Designing a nanobody against a bacterial blue light sensor protein

A surface that mixes charged side chains with hydrocarbon poses a chemical problem: a binder must cover the nonpolar parts without stranding the charges away from water. The target here, a blue light sensor protein from the Stenotrophomonas maltophilia group, presents such a surface across a helix and the neighboring strands. All structures and binding effects are computed rather than measured.

Target sequence: MPLHVLVYCSQAIPGLTFDQIDDLAKDAAAHNAIAGVTGVLLTDGKRSLQYLEGPEEGLALAYSRIINATSHLGVIELGRSEGGPRRFPYWSMRW

Starting nanobody: DVQLQASGGGSVQAGGSLRLSCVASQNNIFNYYAGWYRQVPGSQRERVALIDGSYIKYAGSVEGRFTISRDNAKNSIYLQMNNLKPEDSAVYYCRAINLGNYWGQGTQVTVSS

Modelled complex:
């Protein structure tokens, strides 16, 4: 199965608490693990940049959650690729 | 609960055309990842056409003859099939991924020589 990559950015809605952000990250990690999706979410609490890698269908499930999420706005896909090596062994969030 | 209903199949002579339709029971189901697949008995289901966001892909065997399209106002996707060949005979299934993975029930396409 070829590895696919998807990169996007977004902006968090105002007023998310640390506990809400923590819960969102745990939920994302659980769904991404099941879908075979790894990568990294970089955030400063207002803006986010995410790199995702995995099988095509797993990325589609993950990204559909992202585009439907009410915790952020302005989701902009920055790029895609396929055929590269897996870069991240697991999904994580970094401040 | 999301249901996808495929229609538009039938019998046609080689060289003919058919247009398949698939309607979703809820809004926004086809707004991201949606496609058409086909299966002949005894074989694996194969992808024929895909909309993946703004990206459209076709199987090599149908490129130039088949066109996938989407109408979000009607909660529908379509497959226009031109210059049909006997090897296009199959059950055609629509699919969507949006928070879940949804499949239609299939519609039979039969192309005779």
């Amino acid at each position: 199965m070829p590895l696919h990559v998807l990169v996007y950015c977004s902006q968090a809605i105002p007023g998310l608490t640390f506990d809400q952000i923590d819960d969102l990250a745990k939920d994302a990690a659980a769904h991404n693990a099941i879908a075979g999706v790894t990568g990294v979410l970089l955030t400063d609490g207002k803006r986010s940049l995410q790199y995702l890698e995995g099988p095509e269908e797993g990325l589609a499930l993950a990204y559909s959650r992202i585009i439907n999420a009410t915790s952020h706005l302005g989701v902009i896909e920055l790029g895609r690729s396929e055929g590269g090596p897996r870069r991240f062994p697991y999904w994580s969030m970094r401040w | 609960d999301v249901q996808l209903q495929a229609s538009g199949g039938g019998s046609v002579q080689a060289g003919g055309s058919l247009r398949l339709s698939c309607v979703a029971s809820q809004n926004n189901i086809f707004n991201y990842y949606a496609g058409w697949y086909r299966q002949v008995p005894g074989s694996q289901r194969e992808r024929v056409a895909l909309i993946d966001g703004s990206y459209i892909k076709y199987a090599g065997s149908v490129e130039g003859r088949f066109t996938i399209s989407r109408d979000n106002a009607k909660n529908s996707i379509y497959l226009q099939m031109n210059n049909l060949k006997p090897e296009d005979s199959a059950v055609y299934y629509c699919r969507a991924i949006n928070l879940g993975n949804y499949w239609g029930q299939g519609t039979q396409v039969t192309v005779s020589s």

Numbering is sequential along each chain and follows no antibody scheme. Substitutions are always in the nanobody, and each variant is compared with the baseline, the best design so far.

1. Problem: What does G53->I do in CDR2? Solution: The predicted effect is negative. Glycine has no steady target contact, and isoleucine only grazes target I67. The branched side chain may constrain the loop for little return. The baseline stands.

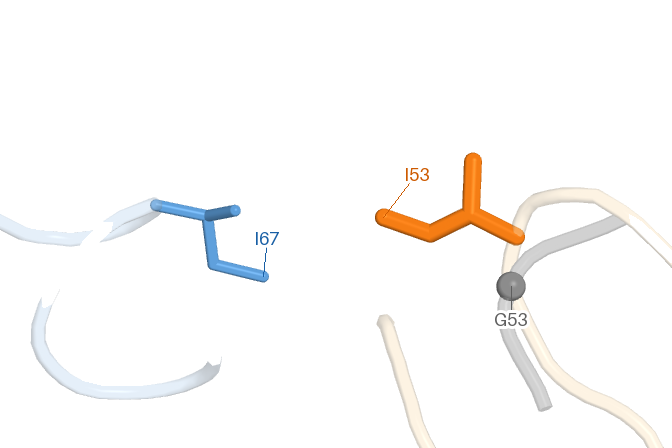
G53->I near target I67, with the old side chain in gray, the new one in orange and target residues in blue. Dashes in these pictures mark polar contacts in a single prediction; only those that persist from model to model count as bonds in the text.

2. Problem: How does Y32->Q fare in CDR1? Solution: The variant is expected to be a much weaker binder and is dropped. Tyrosine lies against target A60, Y63, S64 and I67, whereas glutamine yields no reliable pose. A polar amide probably covers this largely nonpolar patch poorly.

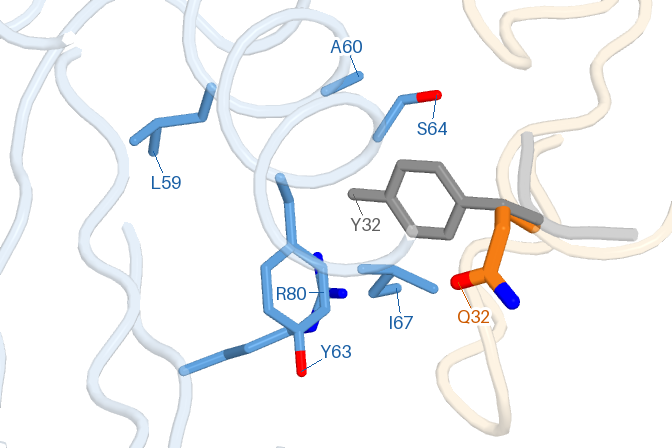
Y32->Q with target A60, Y63, S64 and I67.

3. Problem: What follows from Y33->K in CDR1? Solution: The predicted effect is strongly negative, so Y33 stays. Its ring rests on target A60, and with lysine the complex cannot be placed confidently. Despite the target's nearby glutamates, a flexible cation seems a poor replacement for the ring.

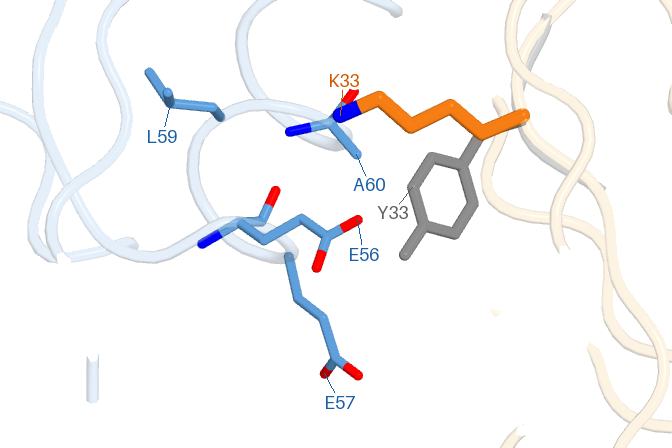
Y33->K, laid onto the earlier design's pose, with target E56, E57 and A60.

4. Problem: What happens with L50->H in CDR2? Solution: A much weaker binder is expected, and L50 stays. Leucine only brushes target E56, yet histidine leaves the pose uncertain. So slight a contact does not explain the loss; leucine may support neighboring nanobody side chains.

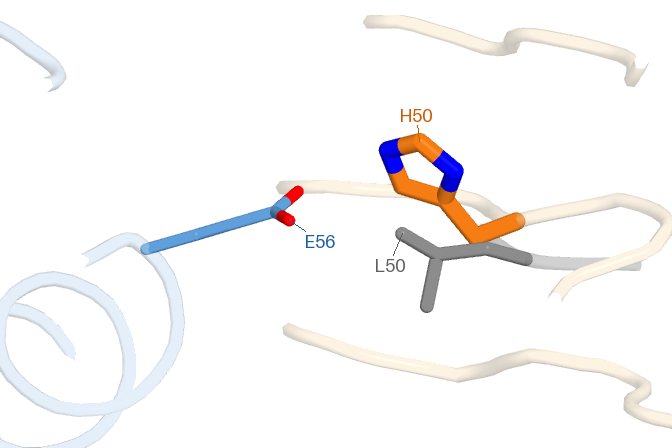
L50->H beside target E56.

5. Problem: How does Y32->K compare with the baseline? Solution: Its predicted effect is strongly negative, and it is discarded. No dependable pose replaces tyrosine's fit against the target helix. As with glutamine, the likely trouble is a polar tip over a nonpolar surface.

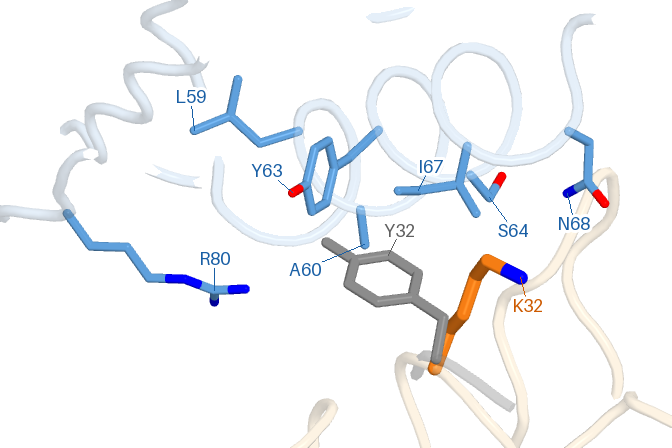
Y32->K with target A60, Y63, S64 and I67.

6. Problem: What does D52->W do in CDR2? Solution: The variant is expected to be a stronger binder and becomes the baseline. Aspartate forms a salt bridge with target R80 but sits near the like charge of target E56. Tryptophan contacts target H4, E56, L59, A60 and R80, with a backbone hydrogen bond to R80. Broad coverage and relief from repulsion apparently outweigh the lost bridge.

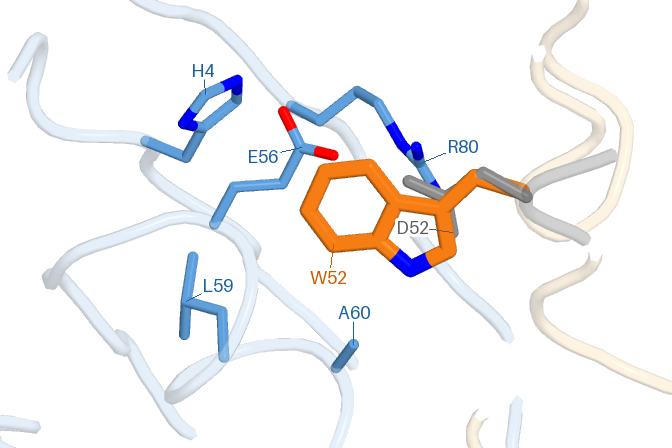
D52->W among target H4, E56, L59, A60 and R80.

7. Problem: How does L99->E fare in CDR3? Solution: The predicted effect is positive, and E99 is carried forward. Like leucine, glutamate lies along target R65 and N68 and makes a backbone hydrogen bond to target S64. It adds a hydrogen bond to N68, a plausible source of the gain, although nanobody W52 loses contact with target L59 and A60.

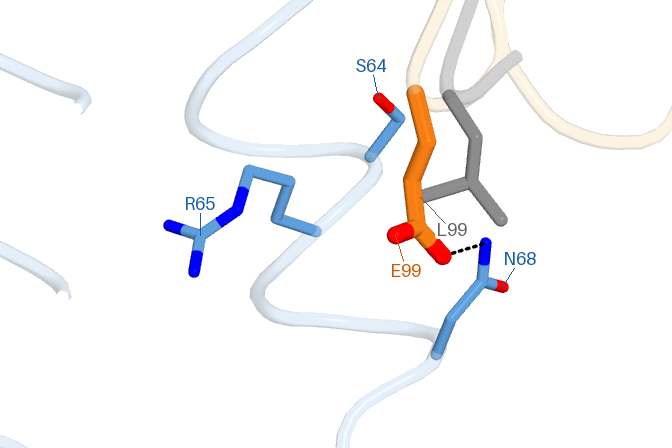
L99->E with target S64, R65 and N68.

8. Problem: What does G53->I do on this baseline? Solution: The predicted effect is strongly negative, so glycine remains. Where glycine skims target R80, isoleucine presses against target Y63 and I67, and nanobody K57 gains a salt bridge with target E82. However, nanobody W52 trades target H4 for L59 and A60 and loses its backbone hydrogen bond to R80. The added bulk may displace the loop.

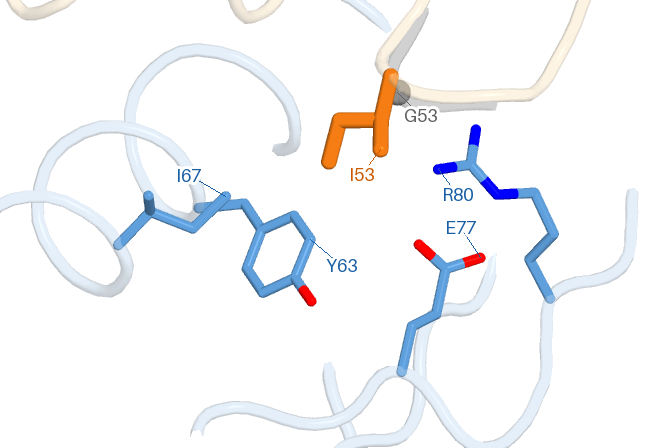
G53->I with target Y63, I67 and R80.

9. Problem: What do Y32->L in CDR1 and Y55->S in CDR2 do together? Solution: This variant is expected to be a stronger binder, and both substitutions enter the baseline. Leucine keeps tyrosine's contacts with target A60, Y63, S64 and I67, while position 55 still only grazes target R80. Nanobody W52 leaves target H4 for L6, L59 and A60. Neither substitution can be credited alone, but position 32 evidently needs no aromatic ring.

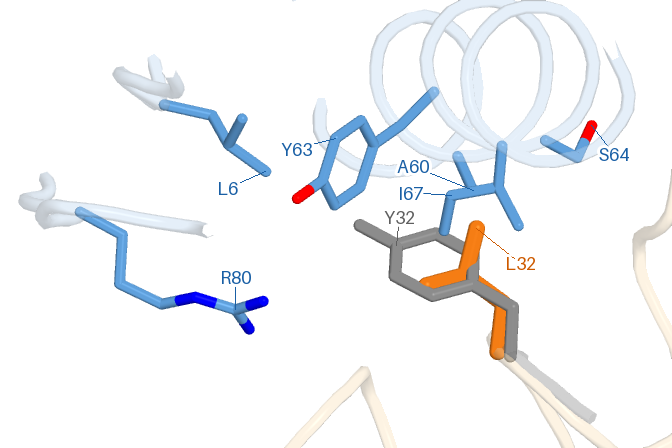
Y32->L with target A60, Y63, S64 and I67.

10. Problem: What follows from N101->Y in CDR3? Solution: The predicted effect is positive, making this the new baseline. Asparagine has no lasting contact, whereas tyrosine reaches target E57 and L61. Nanobody Y33 also gains packing and a hydrogen bond with target E57. The new ring probably helps by extending the covered surface.

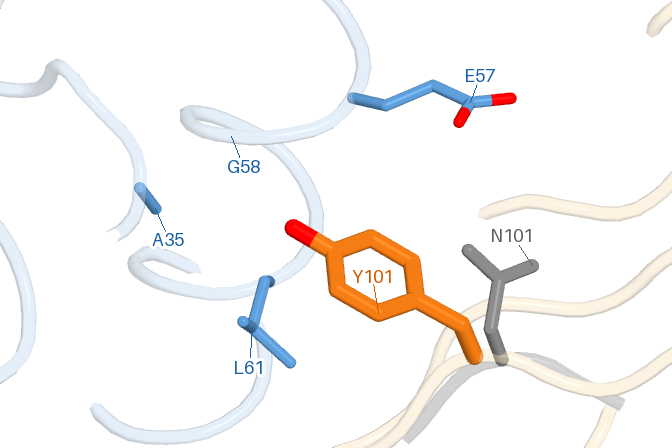
N101->Y with target E57 and L61.

11. Problem: How does W52->F compare? Solution: The predicted effect is about neutral, and W52 is retained. Phenylalanine gives up target L6, L59 and Y63 but keeps E56, A60 and R80, including the backbone hydrogen bond. The smaller ring appears to preserve the contacts that matter most.

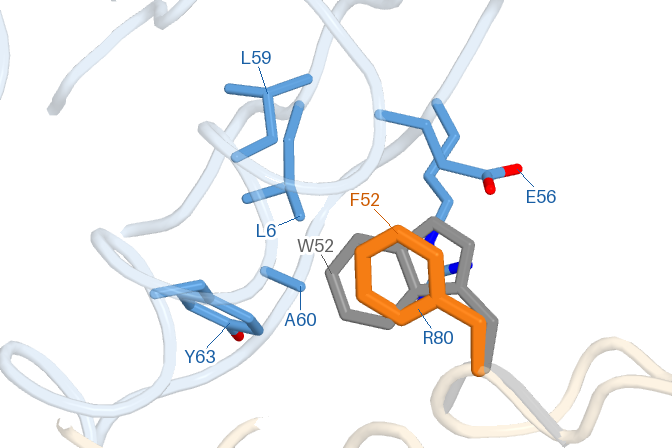
W52->F with target L6, E56, L59, A60, Y63 and R80.

12. Problem: What happens with R95->N in CDR3? Solution: A weaker binder is expected, so R95 stays. Arginine forms a salt bridge with target E57, while the short, neutral asparagine makes no steady contact. Nanobody Y33 and Y101 also lose hold of that glutamate, suggesting that arginine positions it for them.

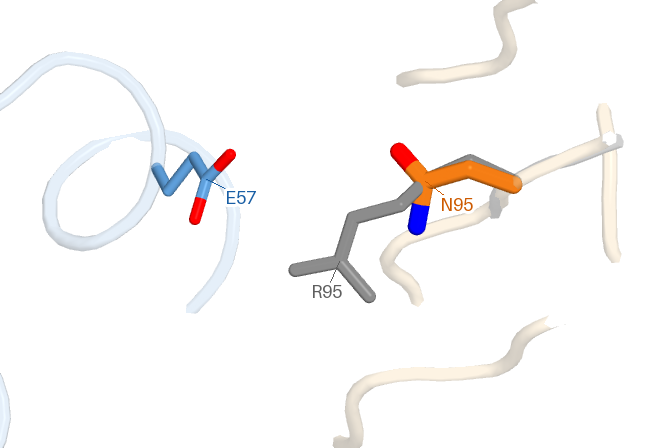
R95->N beside target E57.

13. Problem: What does Y33->E do? Solution: The predicted effect is strongly negative, and the baseline holds. Tyrosine now hydrogen-bonds to target E56 and E57 and nestles against both and A60; glutamate gives no trustworthy pose. Charge repulsion is likely, but lysine's earlier result suggests that losing the ring also matters.

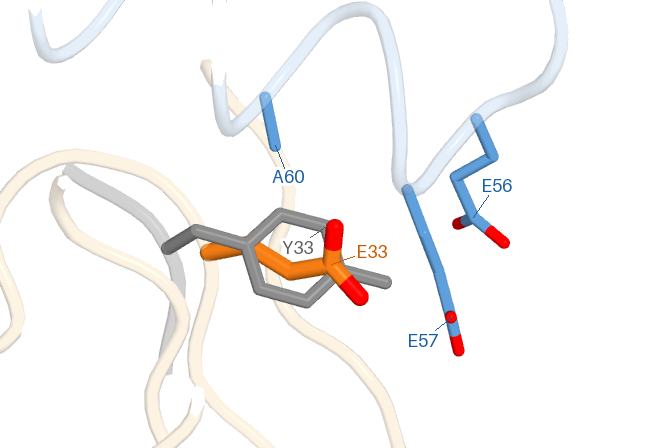
Y33->E with target E56, E57 and A60.

14. Problem: How do W52->L in CDR2 and G100->M in CDR3 fare together? Solution: The variant is expected to be a weaker binder, and neither substitution is kept. Leucine touches only target R80, without the backbone hydrogen bond, and nanobody Y33 loses target E56. Methionine, like glycine, just brushes target L61. Removing the ring is the likelier cause, though the pairing leaves that unproven.

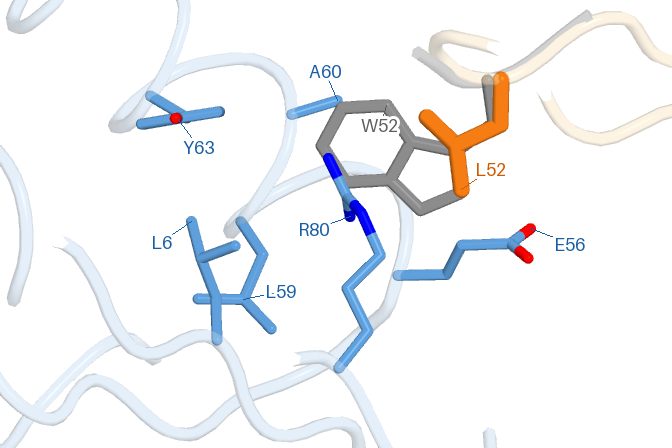
W52->L with target L6, E56, L59, A60, Y63 and R80.

15. Problem: What follows from I97->H in CDR3? Solution: A much weaker binder is expected, and the variant is set aside. Isoleucine fits against target E57, A60 and L61, but histidine leaves the binding mode unresolved. A flat, polar ring probably matches this spot poorly.

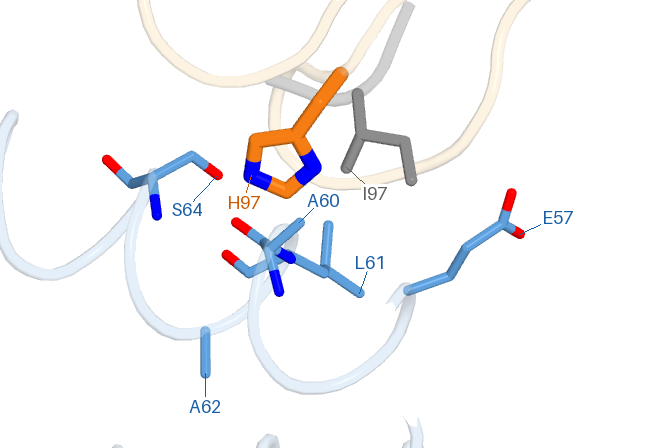
I97->H, laid onto the earlier design's pose, with target E57, A60 and L61.

16. Problem: How does I97->L compare? Solution: The predicted effect is negative, so isoleucine remains. Leucine keeps target E57 and A60 but misses L61, and nanobody Y101 loses target E57. Since the side chains are isomers, shape seems to matter as well as hydrophobicity.

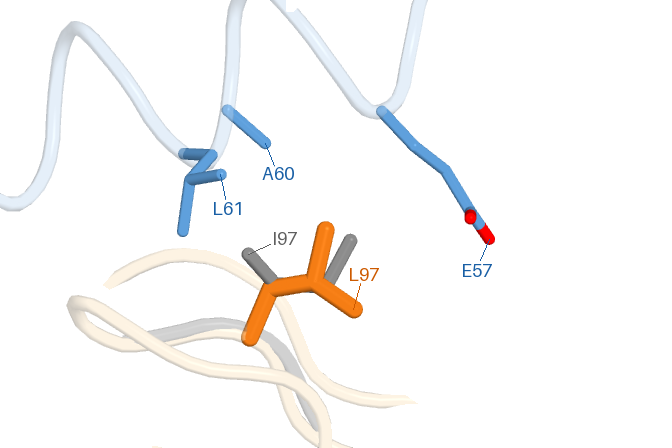
I97->L with target E57, A60 and L61.

17. Problem: What does L50->F do? Solution: The predicted effect is strongly negative, and L50 is kept. Phenylalanine meets target E56 more fully than leucine, but nanobody Y33 loses its packing and hydrogen bond there, and W52 loses target Y63. Together with the histidine result, this suggests that a ring here crowds its neighbors.

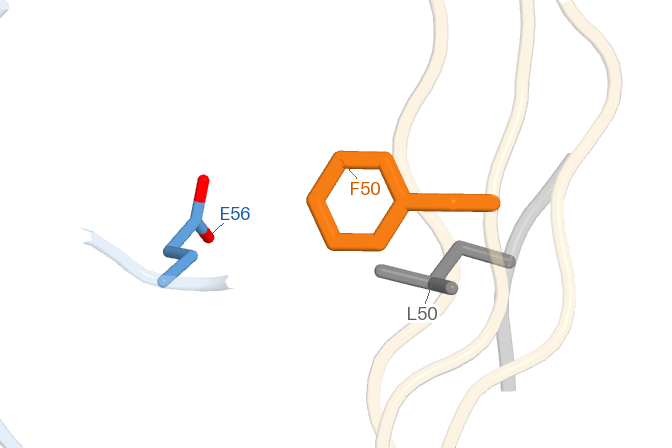
L50->F beside target E56.

The best design overall is variant 10, which carries Y32->L, D52->W, Y55->S, L99->E and N101->Y. It has a confidently modelled interface and is expected to be a much stronger binder than the starting nanobody.

Final nanobody: DVQLQASGGGSVQAGGSLRLSCVASQNNIFNLYAGWYRQVPGSQRERVALIWGSSIKYAGSVEGRFTISRDNAKNSIYLQMNNLKPEDSAVYYCRAINEGYYWGQGTQVTVSS

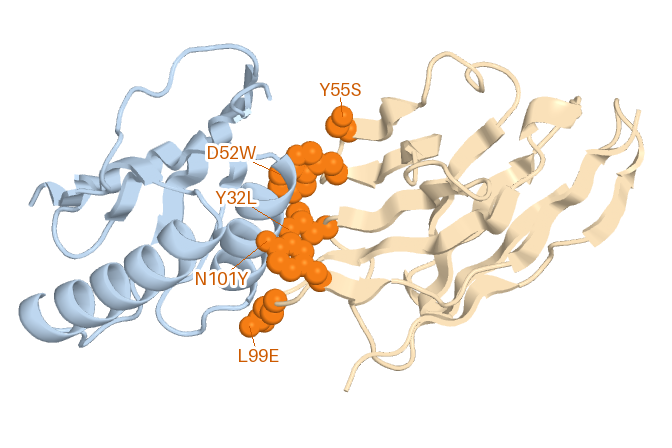
The whole final complex, with the target in pale blue, the nanobody in pale orange and the side chains that differ from the start as orange spheres.

What does this target want from a binder? The predictions favor nonpolar cover along its helix: leucine or tyrosine at nanobody position 32 against target Y63 and I67, isoleucine at 97 against target A60 and L61, and tyrosine at 101 beside target L61. At 52 they favor tryptophan or phenylalanine, spanning target E56, A60 and R80.

They also favor partners for the target's polar groups. Nanobody Y33 hydrogen-bonds to target E56 and E57, with R95 and framework Y37 also engaging E57, and framework R47 and CDR2 K57 pairing with E56. Nanobody N98 and E99 hydrogen-bond to target N68.

The predictions disfavor glutamine or lysine at 32, a charge at 33, rings at 50, isoleucine in place of G53, loss of R95, and histidine or leucine at 97. An added contact can be a poor trade when it disturbs those already in place.